# Fitting a Nanobody to a Helix and Strand of a UspA Domain

A helix lying beside a β-strand poses a mixed chemical problem. Nonpolar side chains, charged groups and backbone amides sit close together, and a binder must cover the first without stranding the others away from water. The target here, a UspA domain-containing protein from Alphaproteobacteria, presented such a site to a nanobody (VHH).

Target sequence: MTSTVPGAGSGSDAVRRVYLVIVDETPESARALRFAARRALRTGADVHLLVLVPKGDFVTFGSVQATIEAEARDRAEMLASLAAGSLASESGLVPTISVKSGDGPTVVRHYLRDHPEVSALVIGAAGGPSPGPLASHFAAQAGTLPCVLMIVPGGADDARIDAVS

Starting nanobody: QVQLVESGGGLVQPGGSLRLSCAASGFTVSSRIMSWVRQAPGEGFEWVSSIDKSGRTADGDSAKGRFTTSRDDAKNTLYLQMSNLQPEDTGVYYCATWSLPGGIFQLDSWGQGTQVTVSS

Here is the predicted structure of the unmutated complex.
Amino acid sequence: MTSTVPGAGSGSDAVRRVYLVIVDETPESARALRFAARRALRTGADVHLLVLVPKGDFVTFGSVQATIEAEARDRAEMLASLAAGSLASESGLVPTISVKSGDGPTVVRHYLRDHPEVSALVIGAAGGPSPGPLASHFAAQAGTLPCVLMIVPGGADDARIDAVS
Amino acid sequence: QVQLVESGGGLVQPGGSLRLSCAASGFTVSSRIMSWVRQAPGEGFEWVSSIDKSGRTADGDSAKGRFTTSRDDAKNTLYLQMSNLQPEDTGVYYCATWSLPGGIFQLDSWGQGTQVTVSS
Repeated sequence: MTSTVPGAGSGSDAVRRVYLVIVDETPESARALRFAARRALRTGADVHLLVLVPKGDFVTFGSVQATIEAEARDRAEMLASLAAGSLASESGLVPTISVKSGDGPTVVRHYLRDHPEVSALVIGAAGGPSPGPLASHFAAQAGTLPCVLMIVPGGADDARIDAVS
Repeated sequence: QVQLVESGGGLVQPGGSLRLSCAASGFTVSSRIMSWVRQAPGEGFEWVSSIDKSGRTADGDSAKGRFTTSRDDAKNTLYLQMSNLQPEDTGVYYCATWSLPGGIFQLDSWGQGTQVTVSS
């Protein structure tokens, strides 16, 4: 299979750090993506995108369930292509992209286990009373993570993101 | 074997229009997410648009309002209708398909591209 983009062969640094960005349909995930892209450019790191397919499951029947799950995966894959496109157009970075279904925290923990090169997990936080289920979960678990946790405020505009990345 | 062949490029004056085609073989265009990407000389790839399996499209900032992506399933062909072309739209345009080999979502195959040149 054709697997390798030729332009990456000049780096002699065997340890390329990775910013892992969790991508979903929320506006705060776009804030996280911008932050991670700029950090990766400044540090010479790679970006991984993990797109979570929600496991919608509150009593659906047979073929209806299969259709709902297929449409959720299709939306997630489209979102992945959009996020990758935005990243490439804005920063020139070509990300590694994973589209995974399952319980969000579990999927992320499995990814971190399988990718020890990840140096930072980057999650957007919603405005309002709750920062969102993933941000809340990983903030509570931060002391046991194998990498740094970065929570990017969803209310930050481009100027704010650019100032702190 | 998956094959993608782009065509329809050419020289056009600013403000002009072109319709690019991407003839696919070895798979059904409606079975995968497809994208148009472009590359200007000496620059990296820029995402132009994507179309999902149900035919919904999403456009990059440079394409919004000017380019329309569509698909003819009977001809197994993807299209990019470009209007109001400007010199910064000059480049090689590729169509590409997405797949999930080993759980990694990536551009799997792309064609040789078709040149679009916008100049007076």

Nothing was tested at the bench, so all structures and effects on binding are computed predictions. Numbering runs sequentially along each chain and follows no antibody scheme.

At the start, the binder's CDR1, CDR2 and framework met the target helix between Asp74 and Ser89, while CDR3 reached across to the strand carrying Ile97 and Val99. Each round edited the parent, the best design so far, and an edit was carried forward only if it ranked higher.

## Round 1: D52W

Binder Asp52, in CDR2, rested against target Met78 and was changed to tryptophan. The design ranked far lower, and no reliable binding pose emerged. The indole was probably too large for the space beside the helix.

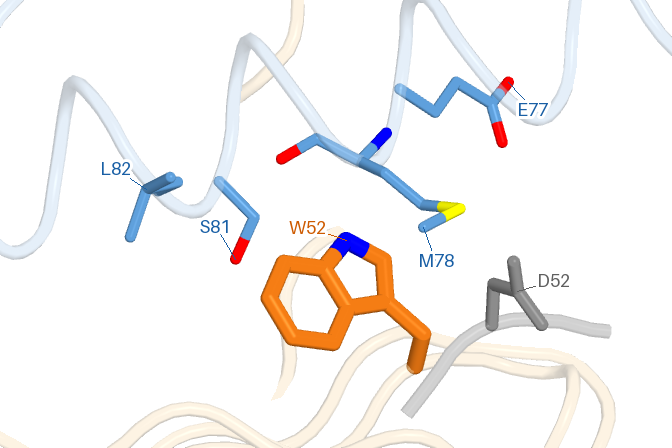
D52W is shown with target Glu77, Met78, Ser81 and Leu82, with the old side chain gray, the new one orange and target residues blue. The close-ups each come from a single predicted structure, whose polar contacts are dashed; the description keeps to bonds found in a majority of the models.

## Round 2: S50T

Threonine replaced Ser50 of CDR2, which touched target Met78 and hydrogen-bonded to Ser81. The ranking hardly moved, so serine stayed. Thr50 kept the Met78 contact without the hydrogen bond, suggesting that the bond was dispensable or that the added methyl compensated.

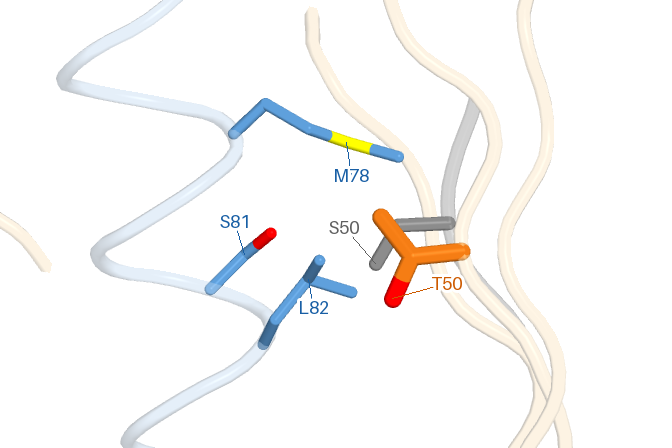
S50T is shown with target Met78, Ser81 and Leu82.

## Round 3: A58L

Ala58 of CDR2 lay against target Leu82 and became leucine. This variant ranked far below the parent and could not be confidently placed on the target. Leucine suits a nonpolar neighbor chemically, but it likely lacked room here.

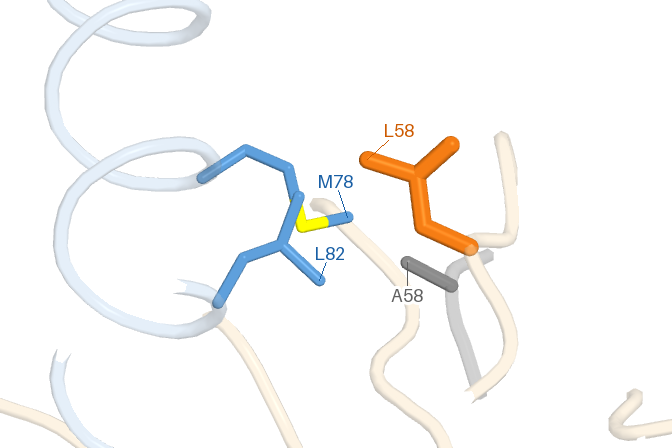
A58L appears beside target Met78 and Leu82.

## Round 4: F105L

Leucine was substituted for Phe105 of CDR3, which contacted target Glu77, Ala80, Ser81, Ile97 and Val99 and shared a backbone-to-backbone hydrogen bond with Ile97. The result ranked lower, with an uncertain pose. A smaller, branched side chain probably could not span helix and strand as the flat ring had.

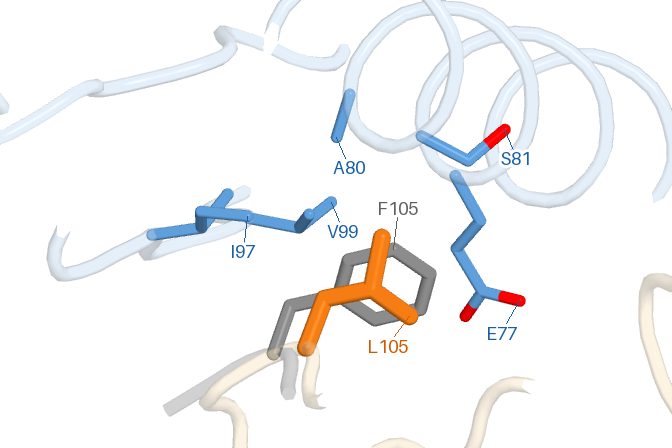
F105L is shown among target Glu77, Ala80, Ser81, Ile97 and Val99.

## Round 5: D52S

Binder Asp52, against target Met78, was changed to serine. The design ranked higher and became the parent.

Ser52 kept the Met78 contact and hydrogen-bonded to target Asp74. Its binder neighbors engaged Asp74 too: Lys53 traded its salt bridge for a backbone hydrogen bond, Ser54 gained a hydrogen bond, and Arg56 formed a salt bridge. Replacing a carboxylate with a small neutral group likely relieved repulsion and let the loop settle against this acidic stretch.

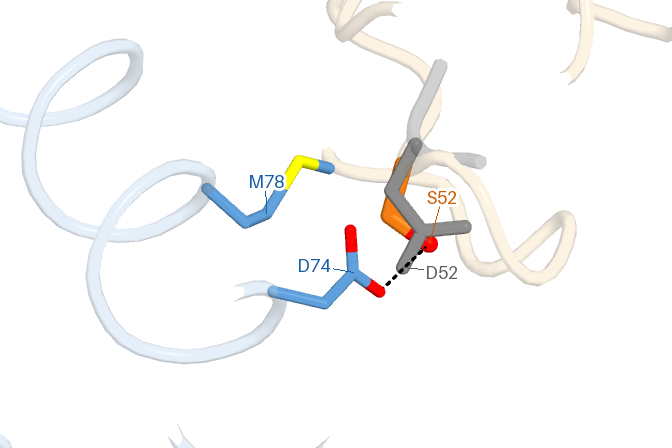
D52S appears with target Asp74 and Met78.

## Round 6: A58S

Serine replaced binder Ala58, the neighbor of target Leu82. The edit lowered the ranking. Ser58 only grazed Met78 and Leu82, and its hydroxyl was probably a poor match for them. Together with A58L, this suggested a position suited to something both small and nonpolar.

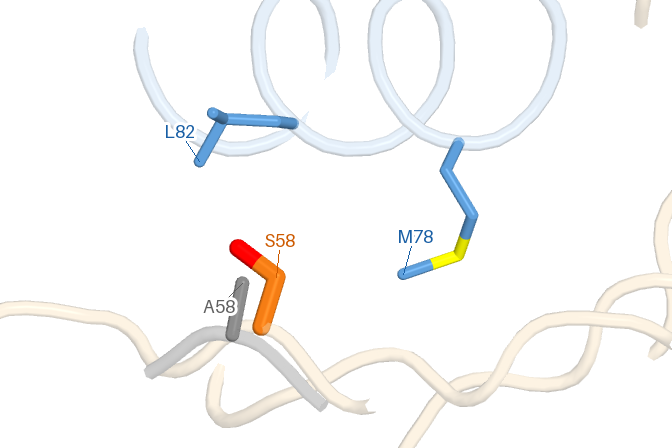
A58S is shown beside target Met78 and Leu82.

## Round 7: Q106R

Gln106 of CDR3, which had no persistent contact with the target, became arginine. The variant ranked lower. Arg106 found no lasting partner either, so the contacts did not explain the drop.

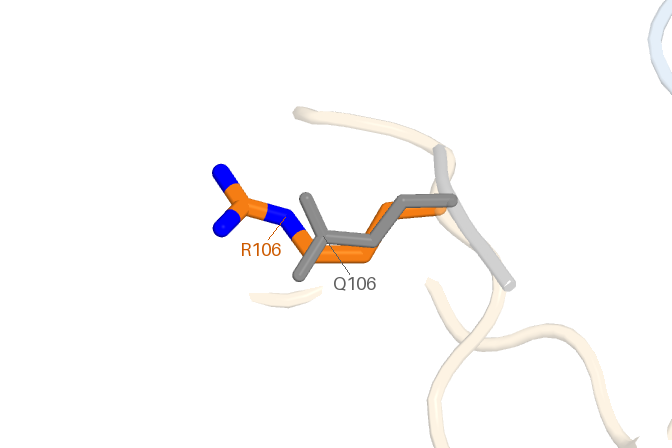
Q106R is shown with no target residue near enough to draw.

## Round 8: S50L

Binder Ser50, which met target Met78 and Ser81, was changed to leucine. The design ranked far lower and had no dependable pose. Since threonine had been tolerated, the longer leucine likely exceeded the available space.

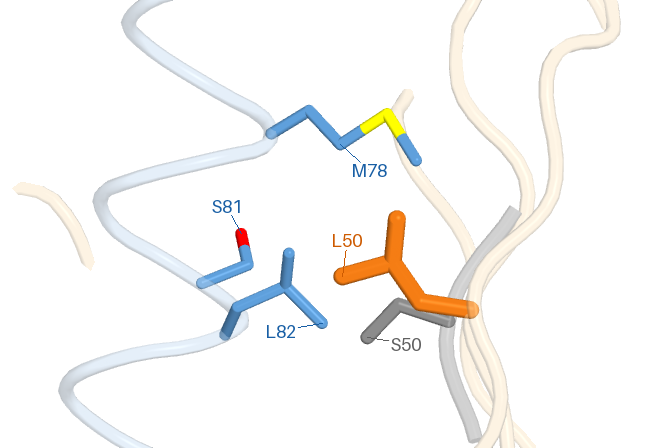
S50L appears with target Met78, Ser81 and Leu82.

## Round 9: L100I

Leu100 of CDR3 brushed target Glu77 and was exchanged for isoleucine. The two designs ranked about level, and the parent was retained. Ile100 made glancing contact with target Arg73 and Glu77, while binder Arg56 lost its salt bridge to Asp74. Rearranging the same nonpolar atoms apparently offered these charged neighbors little.

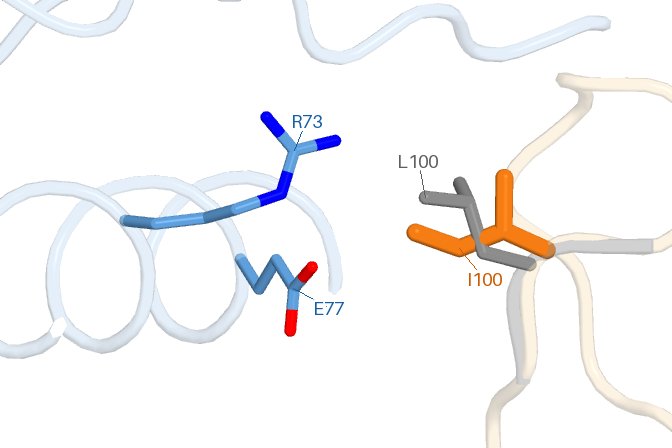
L100I is shown near target Arg73 and Glu77.

## Round 10: G103L

Leucine replaced Gly103 of CDR3, which lightly touched target Ile97 and Ser98. The ranking fell far below the parent's, and the complex was no longer confidently modelled. The new side chain may have crowded the strand, or the loop may have needed backbone angles that glycine adopts most easily.

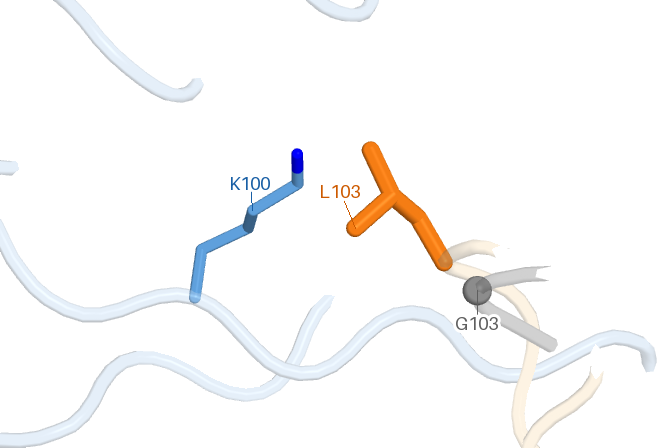
G103L appears beside target Lys100.

## Round 11: F105E

Binder Phe105, lying across the target's helix and strand, became glutamate. This design ranked far lower, without a trustworthy pose. Burying a carboxylate among target Ala80, Ile97 and Val99, next to acidic Glu77, was probably costly.

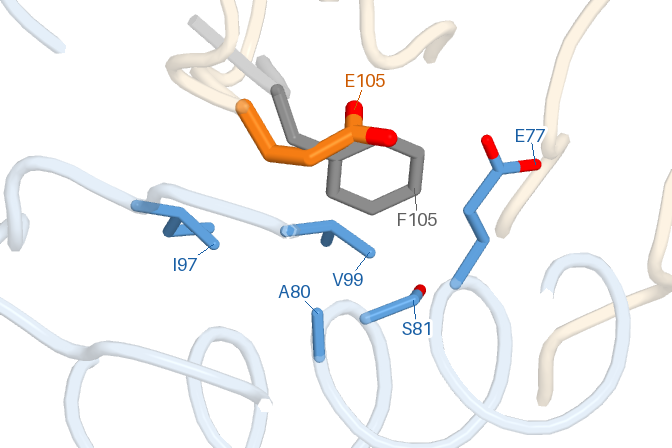
F105E is shown among target Glu77, Ala80, Ser81, Ile97 and Val99.

## Round 12: F105N

Asparagine was tried in place of the same bridging Phe105. It ranked far below the parent and left the binding mode unresolved. Asparagine is neutral, so charge alone could not account for the losses at this position. All three replacements pointed to a need for a broad nonpolar face.

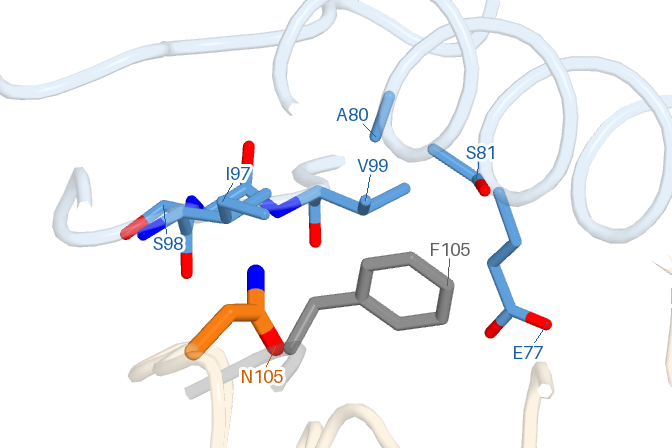
F105N appears with target Glu77, Ala80, Ser81, Ile97, Ser98 and Val99.

## Round 13: I51L

Ile51 of CDR2, in marginal contact with target Met78, was changed to leucine. A lower ranking followed. Leu51 touched Met78 just as faintly, leaving the result unexplained by contacts.

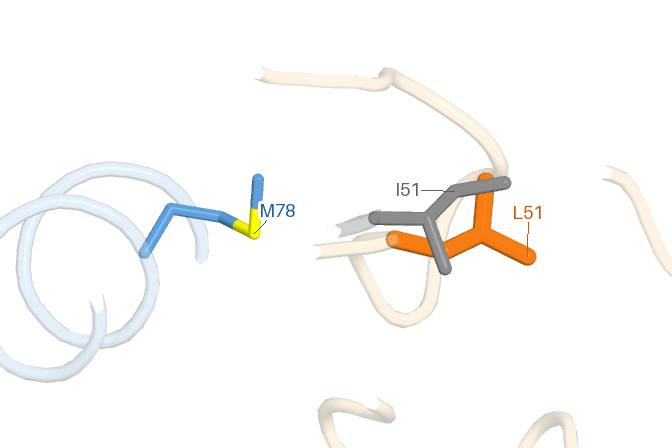
I51L is shown near target Met78.

## Round 14: S50G

Glycine replaced binder Ser50, the partner of target Met78 and Ser81. The variant ranked far lower, and its placement was uncertain. Removing the side chain may have left a gap or loosened the backbone. With the threonine and leucine results, this implied a narrow window of size.

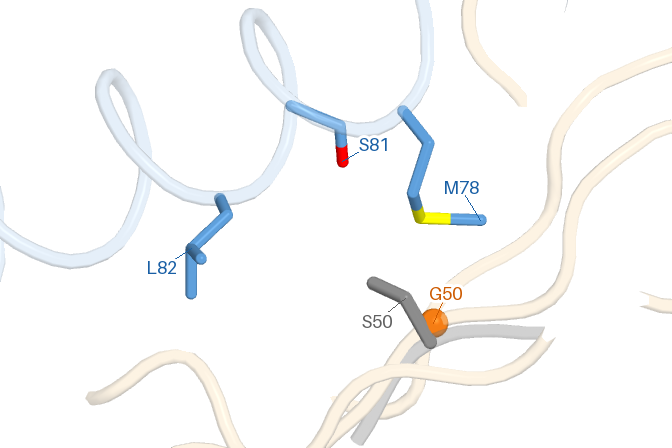
S50G appears with target Met78, Ser81 and Leu82.

## Round 15: W98S

Trp98 of CDR3, which in this parent leaned on target Ser81 and Ala84, became serine. The edit sent the design far lower in rank, with no convincing pose. Serine probably could not replace the indole's coverage of the helix or its support for the loop.

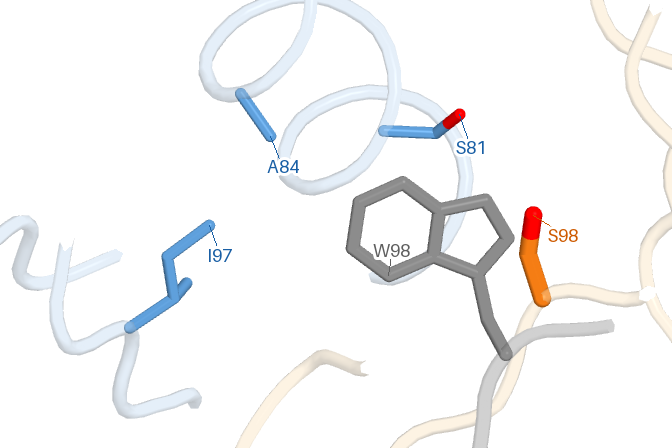
W98S is shown with target Ser81, Ala84 and Ile97.

## Round 16: T57Y

Thr57 of CDR2 skimmed target Met78 and was changed to tyrosine. The design ranked higher, making D52S/T57Y the parent. Tyr57 still scarcely reached Met78, and target Asp74 lost both its hydrogen bond from binder Ser52 and its salt bridge with Arg56. The contacts did not explain the gain, though it suggested that neither lost interaction was essential.

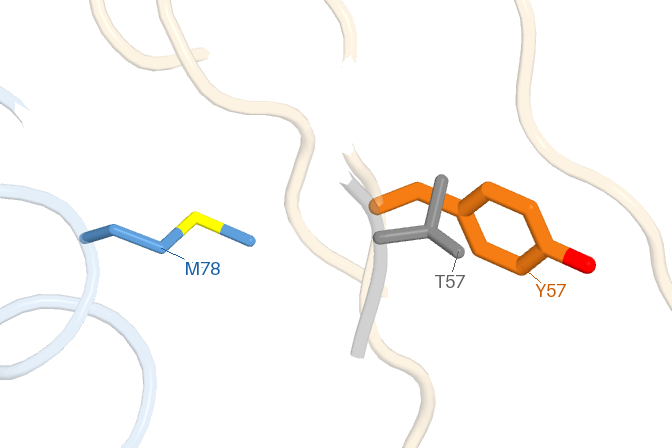
T57Y appears near target Met78.

## Round 17: L100Y

Tyrosine replaced binder Leu100, which only just reached target Glu77. This variant ranked above the parent and was kept. Tyr100 hydrogen-bonded to Glu77 and lay against both Glu77 and Val99, while binder Phe105 lost contact with Ser81. Unlike leucine or isoleucine, tyrosine combines a ring with a hydroxyl, which likely suited this boundary between nonpolar and charged surface.

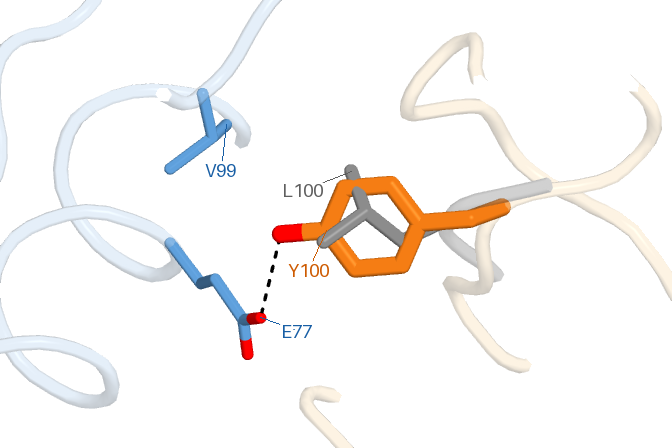
L100Y is shown with target Glu77 and Val99.

## The final design: D52S/T57Y/L100Y

The best design overall carried D52S/T57Y/L100Y. It ranked far higher than the starting nanobody, and its interface was predicted with confidence.

Final nanobody: QVQLVESGGGLVQPGGSLRLSCAASGFTVSSRIMSWVRQAPGEGFEWVSSISKSGRYADGDSAKGRFTTSRDDAKNTLYLQMSNLQPEDTGVYYCATWSYPGGIFQLDSWGQGTQVTVSS

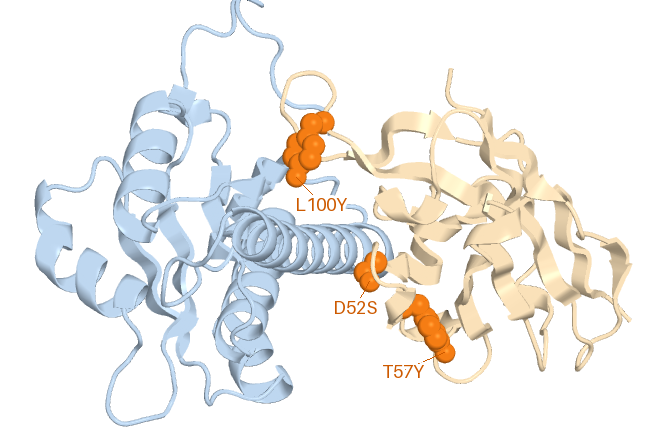
The final complex is shown with the target pale blue, the binder pale orange and the D52S/T57Y/L100Y side chains as orange spheres.

## What this target wants from a binder

In CDR3, the predictions favored aromatic side chains where the target's helix met its strand. Trp98 covered Ser81, Ala84 and Ile97, Phe105 spanned the two elements while pairing with the Ile97 backbone, and Tyr100 linked Glu77 with Val99. Glycine was preferred to leucine at binder position 103.

In CDR2, they favored small residues facing target Met78 and Leu82: serine or threonine at 50, neutral serine at 52 and alanine at 58. Binder Lys53 and Ser54 made backbone hydrogen bonds with target Asp74, and Lys53 formed a salt bridge with Glu77. Binder Ile33 and Trp47 also lay on the helix but were never varied. The preferences for binder Ile51, Tyr57 and Gln106 showed that positions with little target contact could still matter.

The models disfavored bulk at binder positions 50, 52 and 58, glycine at 50, a hydroxyl at 58, an acid at 52 or 105, and loss of the ring at 98 or 105.